# Antibody variants against an anti-sigma factor antagonist

Target, the anti-sigma factor antagonist from Ectothiorhodospiraceae: MQVNEETIDGVLVVSPAGRLDSNTSPEFEAHLFQRMEEHPSLVIRFGDVDYISSAGLRVMLMTAKKVKQNGGRLVLCEIGDPIREVFEISGFLTILEVCDDPRGAVERVNA

Starting antibody Fv, numbered sequentially along each chain: VH: QVQLVQSGAEVKKPGASVKVSCKAFGYLSPGDQIHWVRQAPGQGLEWVGWININTGSKNYAQKFQGRVTMTRDTSISTAYMELSRLRSDDTAVYYCARLDFALGALDIWGQGTMVTVSS VL: DIQMTQSPSSVSASVGDRVTIACRASESDEKEVNWYQQRPGKAPQLLIYATSKLQSGVPSRFSGSGSGTDFTLTINSLQPEDFATYYCQQIQIYTATFGGGTKLEIK

All structures and outcomes here are computed predictions, not laboratory measurements.

## Round 1

Heavy-chain G104, in CDR-H3, only grazes target R58. What does swapping G to I at position 104 do?

The prediction is about level, so the starting design remains the template, the best design so far. I104 rests against target S54 and R58. Elsewhere, heavy-chain T55 meets target T94 and the light-chain D29 backbone hydrogen-bonds to target Y51. However, heavy-chain P30 loses target I95, and heavy-chain F101 loses target L57 and R58, so gains and losses may cancel.

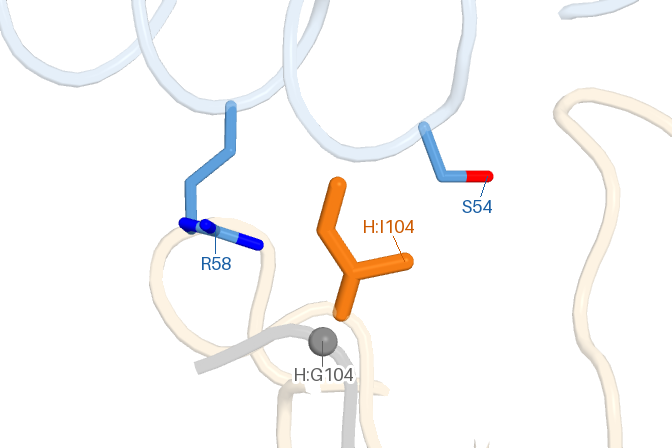
Heavy-chain G to I at position 104 near target S54 and R58, with the old residue gray, the new one orange and the target's residues blue. Dashes in these pictures mark polar contacts in a single prediction; the discussion ignores those that don't recur across predictions.

## Round 2

What if the same heavy-chain glycine, at the fringe of target R58, changes from G to E at position 104?

The modelled interface deteriorates sharply, and the template stands. The variant has no reliable placement. Although an acid might pair with arginine, the cost of stripping water from its charge may dominate here.

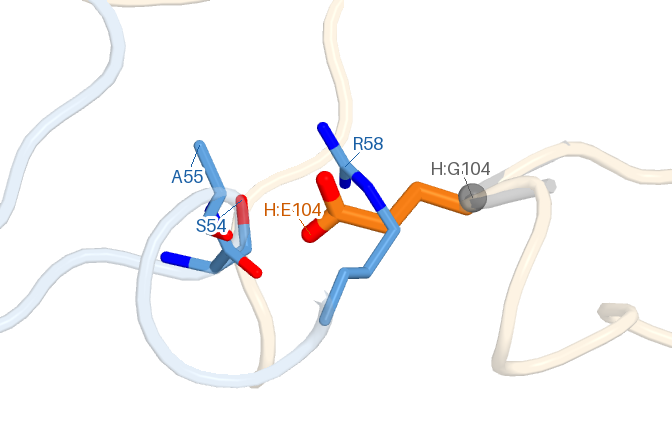
Heavy-chain G to E at position 104, laid onto the template's pose, with target S54, A55 and R58.

## Round 3

Light-chain E32, in CDR-L1, touches target S22 and forms a salt bridge with target R58. How does E to H at position 32 fare?

This swap is expected to hurt and is dropped. The pose is too uncertain to read, but a mostly neutral histidine plausibly suits the neighborhood of R58 less well than an acid.

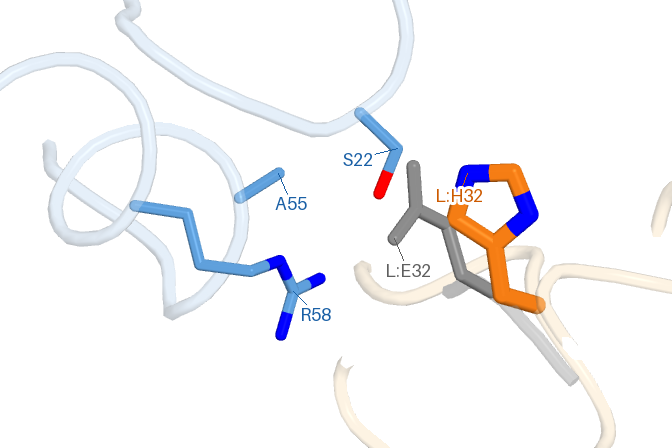
Light-chain E to H at position 32, with target S22, A55 and R58.

## Round 4

How does light-chain E to Y at position 32 compare, again replacing the partner of target S22 and R58?

It comes out behind in the prediction, so E32 stays. No dependable pose emerges. Both replacements trade a flexible acid for a ring, so either lost charge or awkward bulk could be responsible.

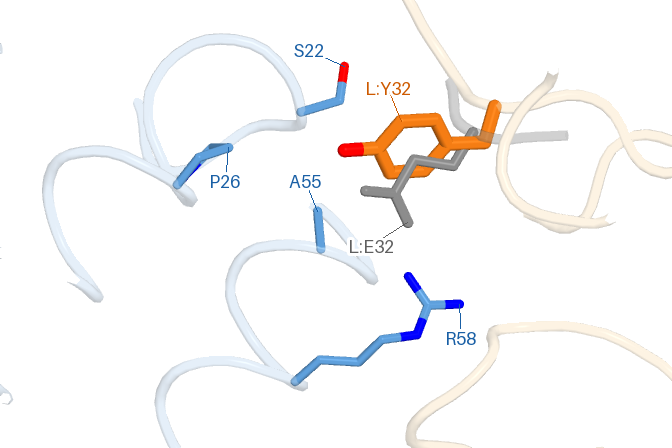
Light-chain E to Y at position 32, with target S22, P26, A55 and R58.

## Round 5

Light-chain E30, in CDR-L1, lightly brushes target D21, S22, N23 and S53. What follows from E to Q at position 30?

The swap is expected to reduce affinity and is set aside. Its placement is uncertain, and the faint original contacts do not explain the loss. Since glutamine is nearly the same shape, the charge may matter.

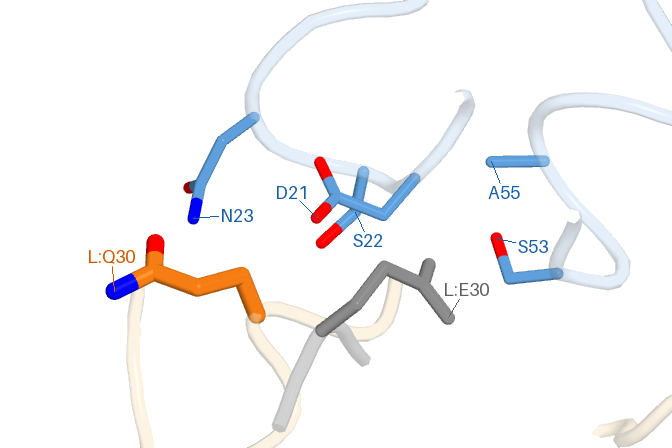
Light-chain E to Q at position 30, with target D21, S22, N23, S53 and A55.

## Round 6

Heavy-chain F101, in CDR-H3, nestles against the target's helical residues L57, R58, L61 and F92. What happens with F to K at position 101?

The variant is far inferior by the score, and the template is unchanged. There is no trustworthy pose, but lysine probably brings an unwelcome positive charge to a greasy patch bordered by arginine.

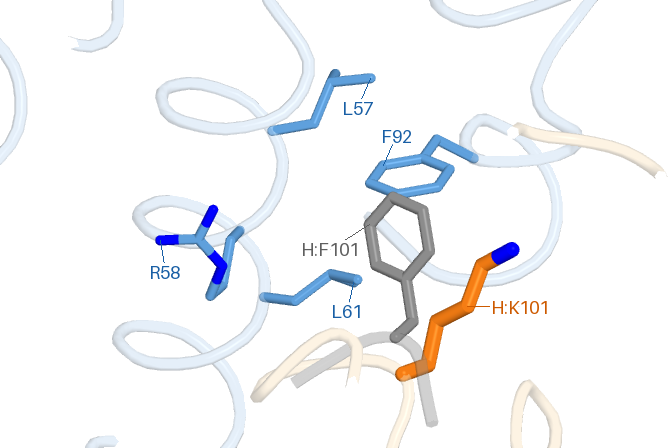
Heavy-chain F to K at position 101, with target L57, R58, L61 and F92.

## Round 7

Heavy-chain P30, in CDR-H1, touches target I95, while heavy-chain F101 covers the patch around target L61. What comes of combining P to A at position 30 with F to D at position 101?

The pair falls far behind in the prediction, and neither swap is kept. The complex cannot be modelled with confidence. A charge in the hydrophobic patch is a likely cause, as in round 6, though the two effects cannot be separated.

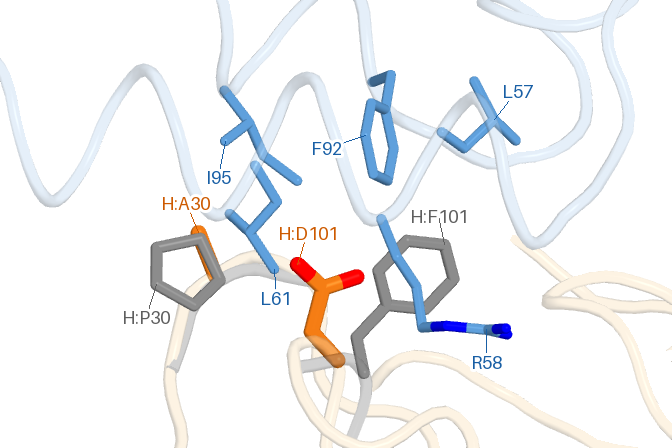
Heavy-chain P to A at position 30 and F to D at position 101, laid onto the template's pose, with target L57, R58, L61, F92 and I95.

## Round 8

Suppose heavy-chain P30, the neighbor of target I95, changes alone. What does P to L at position 30 do?

The modelled interface holds about steady, and the template keeps proline. Leucine also reaches I95, suggesting that either nonpolar side chain can supply this contact.

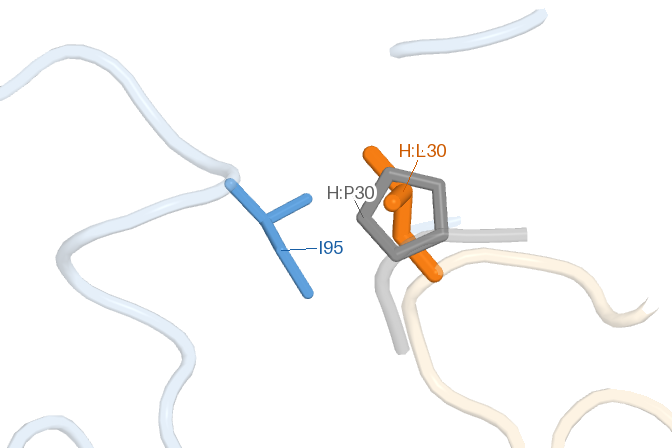
Heavy-chain P to L at position 30, with target I95.

## Round 9

Heavy-chain T55, in CDR-H2, skims target G91 and T94, and light-chain Y94, in CDR-L3, leans on target I89. What results from heavy-chain T to I at position 55 together with light-chain Y to L at position 94?

The modelled interface improves, and both swaps enter the template. Heavy-chain I55 lies against target G91, F92 and I95, while light-chain L94 retains target I89. Heavy-chain S57 also gains a hydrogen bond to the backbone of target S90. Broader nonpolar packing may explain the gain, but neither swap can be credited alone.

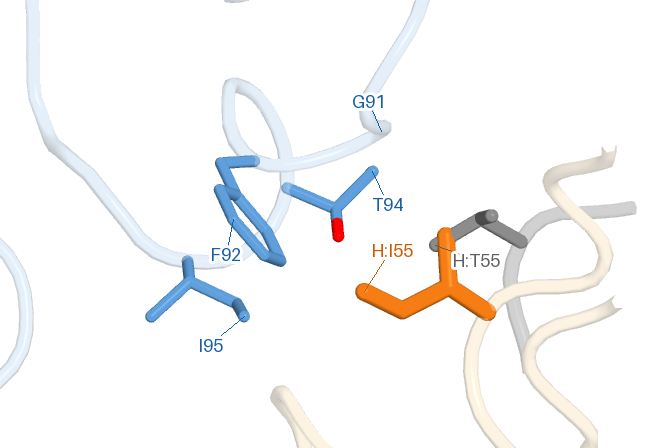
Heavy-chain T to I at position 55, with target G91, F92, T94 and I95.

## Round 10

Heavy-chain S57, in CDR-H2, now touches target S90 and hydrogen-bonds to its backbone. What is the effect of S to A at position 57?

The prediction hardly moves, and serine stays. Alanine keeps the contact without the hydrogen bond, which may be worth little more than the bonds to water it replaces.

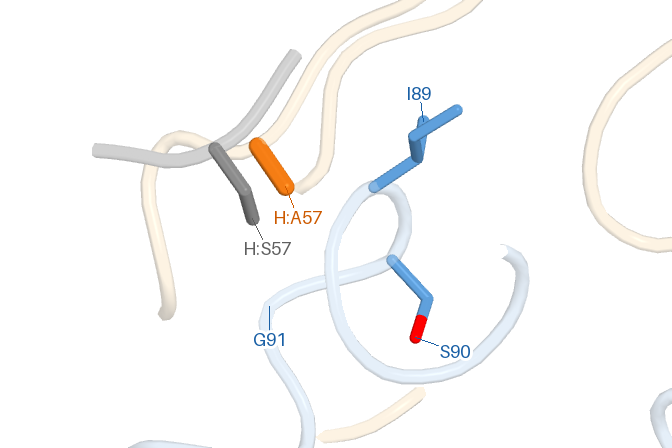
Heavy-chain S to A at position 57, with target I89, S90 and G91.

## Round 11

Heavy-chain F101 still sits against target L57, R58, L61 and F92. How does F to W at position 101 fare?

It comes out far ahead in the prediction and joins the template. W101 keeps target L57, L61 and F92 and exchanges R58 for S54. Heavy-chain A102 now meets target M62 and light-chain L94 reaches target S90, although heavy-chain I55 loses target F92. The larger aromatic ring system probably fills this hydrophobic site more completely.

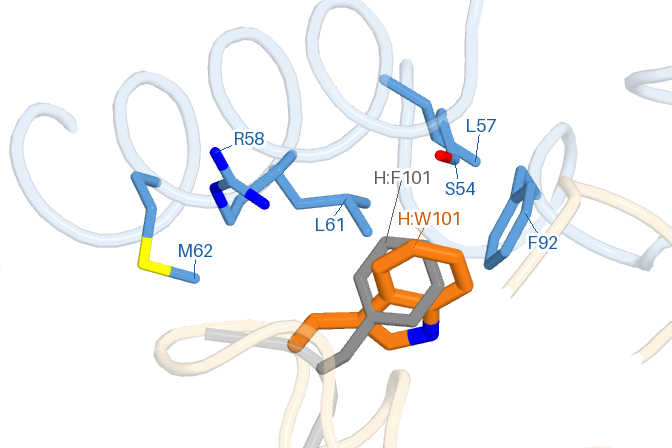
Heavy-chain F to W at position 101, with target S54, L57, R58, L61, M62 and F92.

## Round 12

Heavy-chain I55 contacts target G91 and I95. What does I to Q at position 55 bring?

The variant is inferior by the score, so isoleucine remains. Glutamine keeps those contacts and adds hydrogen bonds to target T94 and the G91 backbone, while heavy-chain P30 loses target I95. The new bonds apparently do not repay the loss of nonpolar cover around I95.

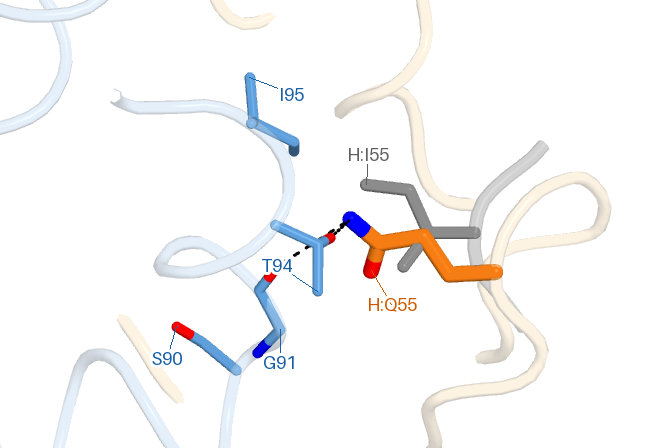
Heavy-chain I to Q at position 55, with target S90, G91, T94 and I95.

## Round 13

Heavy-chain G104 still makes only glancing contact with target R58. What does G to I at position 104 do in the present template?

The swap is expected to enhance affinity and is carried forward. I104 fits against target S54, A55 and R58. The backbone of heavy-chain A102 gains a hydrogen bond to R58, while light-chain E32 loses its salt bridge to that residue.

The same swap is neutral in round 1, where heavy-chain F101 gives up contacts. Here W101 keeps its own, which may let the added packing count, although the templates also differ by the round 9 swaps.

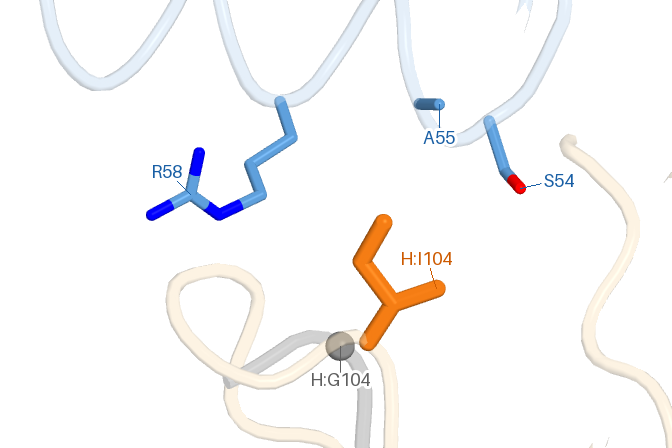
Heavy-chain G to I at position 104, with target S54, A55 and R58.

## Round 14

With heavy-chain I104 against target S54, A55 and R58, what follows from I to S at position 104?

The modelled interface deteriorates, and isoleucine is retained. Serine hydrogen-bonds to target R58, and the light-chain E32 salt bridge returns. Lost are the hydrogen bonds from the heavy-chain A102 backbone to target R58 and from light-chain E30 to the target S54 backbone. Nonpolar bulk, with the arrangement it supports, seems more valuable than the polar contacts gained.

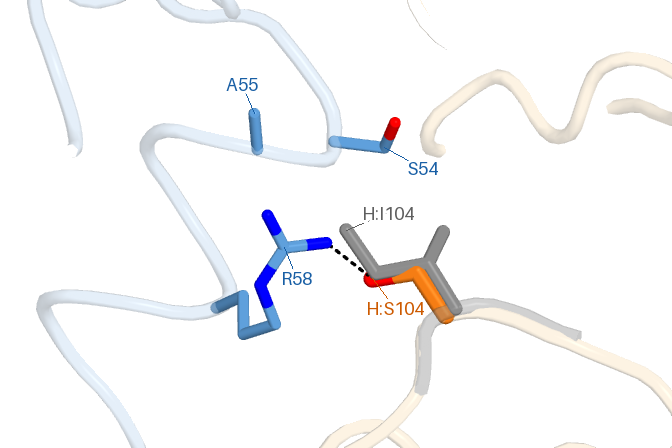
Heavy-chain I to S at position 104, with target S54, A55 and R58.

## Round 15

Heavy-chain W101 contacts target S54, L57, L61 and F92. What happens with W to M at position 101?

The swap is expected to hurt, and tryptophan stays. Methionine reaches only target L61 and F92. Heavy-chain W50 and N59 pick up target I89, and the light-chain K31 backbone hydrogen-bonds to target S22. Meanwhile, heavy-chain A102 loses its bond to target R58, and light-chain D29 and E30 part from target Y51 and S53, respectively. A slim, flexible side chain probably cannot fill the site as a broad ring does, even though it is hydrophobic.

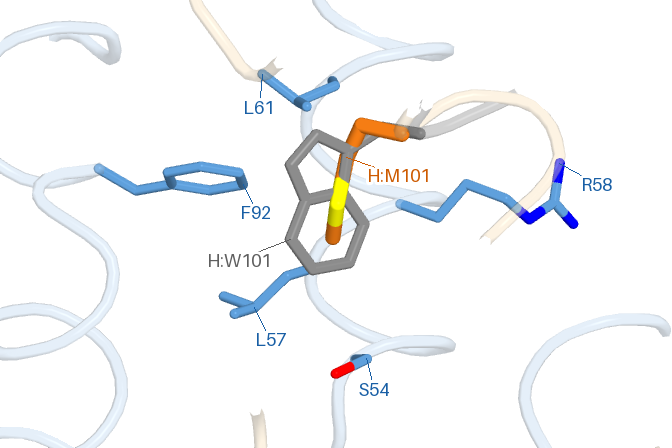
Heavy-chain W to M at position 101, with target S54, L57, R58, L61 and F92.

## What the target wants from a binder

The best design is the template from round 13, far superior to the start by the score and with a confidently predicted interface. It carries heavy-chain I55, W101 and I104 and light-chain L94.

Final design: VH: QVQLVQSGAEVKKPGASVKVSCKAFGYLSPGDQIHWVRQAPGQGLEWVGWININIGSKNYAQKFQGRVTMTRDTSISTAYMELSRLRSDDTAVYYCARLDWALIALDIWGQGTMVTVSS VL: DIQMTQSPSSVSASVGDRVTIACRASESDEKEVNWYQQRPGKAPQLLIYATSKLQSGVPSRFSGSGSGTDFTLTINSLQPEDFATYYCQQIQILTATFGGGTKLEIK

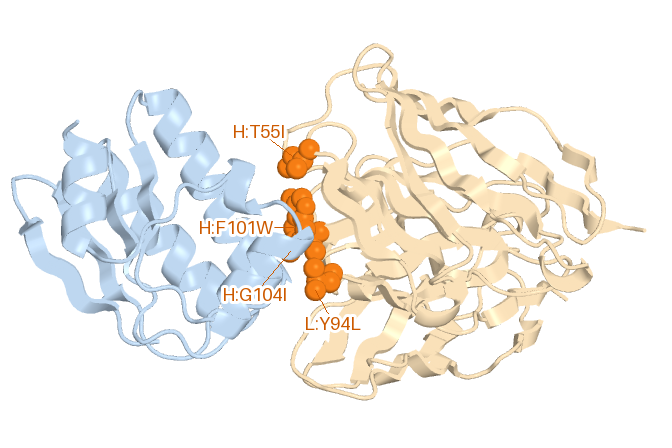
The final complex, with the target pale blue, the binder pale orange and side chains that differ from the start as orange spheres.

Above all, the predictions favor a large aromatic at heavy-chain position 101, facing target L57, L61 and F92. Tryptophan leads both phenylalanine and methionine. They also favor isoleucine at heavy-chain position 55, beside target G91 and I95, and at heavy-chain position 104, against target S54, A55 and R58. The benefit at 104 appears in the template that already holds the other retained swaps.

Light-chain I93 and L94 extend the nonpolar contact over target V86 and its surroundings, though neither is tested alone. Glutamate is preferred to the alternatives tried at light-chain positions 30 and 32. In the final model, E30 hydrogen-bonds to target S54, while E32 touches target S22 without its salt bridge, so that bridge appears dispensable in this setting. Heavy-chain positions 30 and 57 tolerate leucine and alanine, respectively.

The predictions disfavor charge at heavy-chain position 101, an acid at heavy-chain position 104 and rings at light-chain position 32. They also argue against trading nonpolar side chains for hydrogen-bonding ones at heavy-chain positions 55 and 104.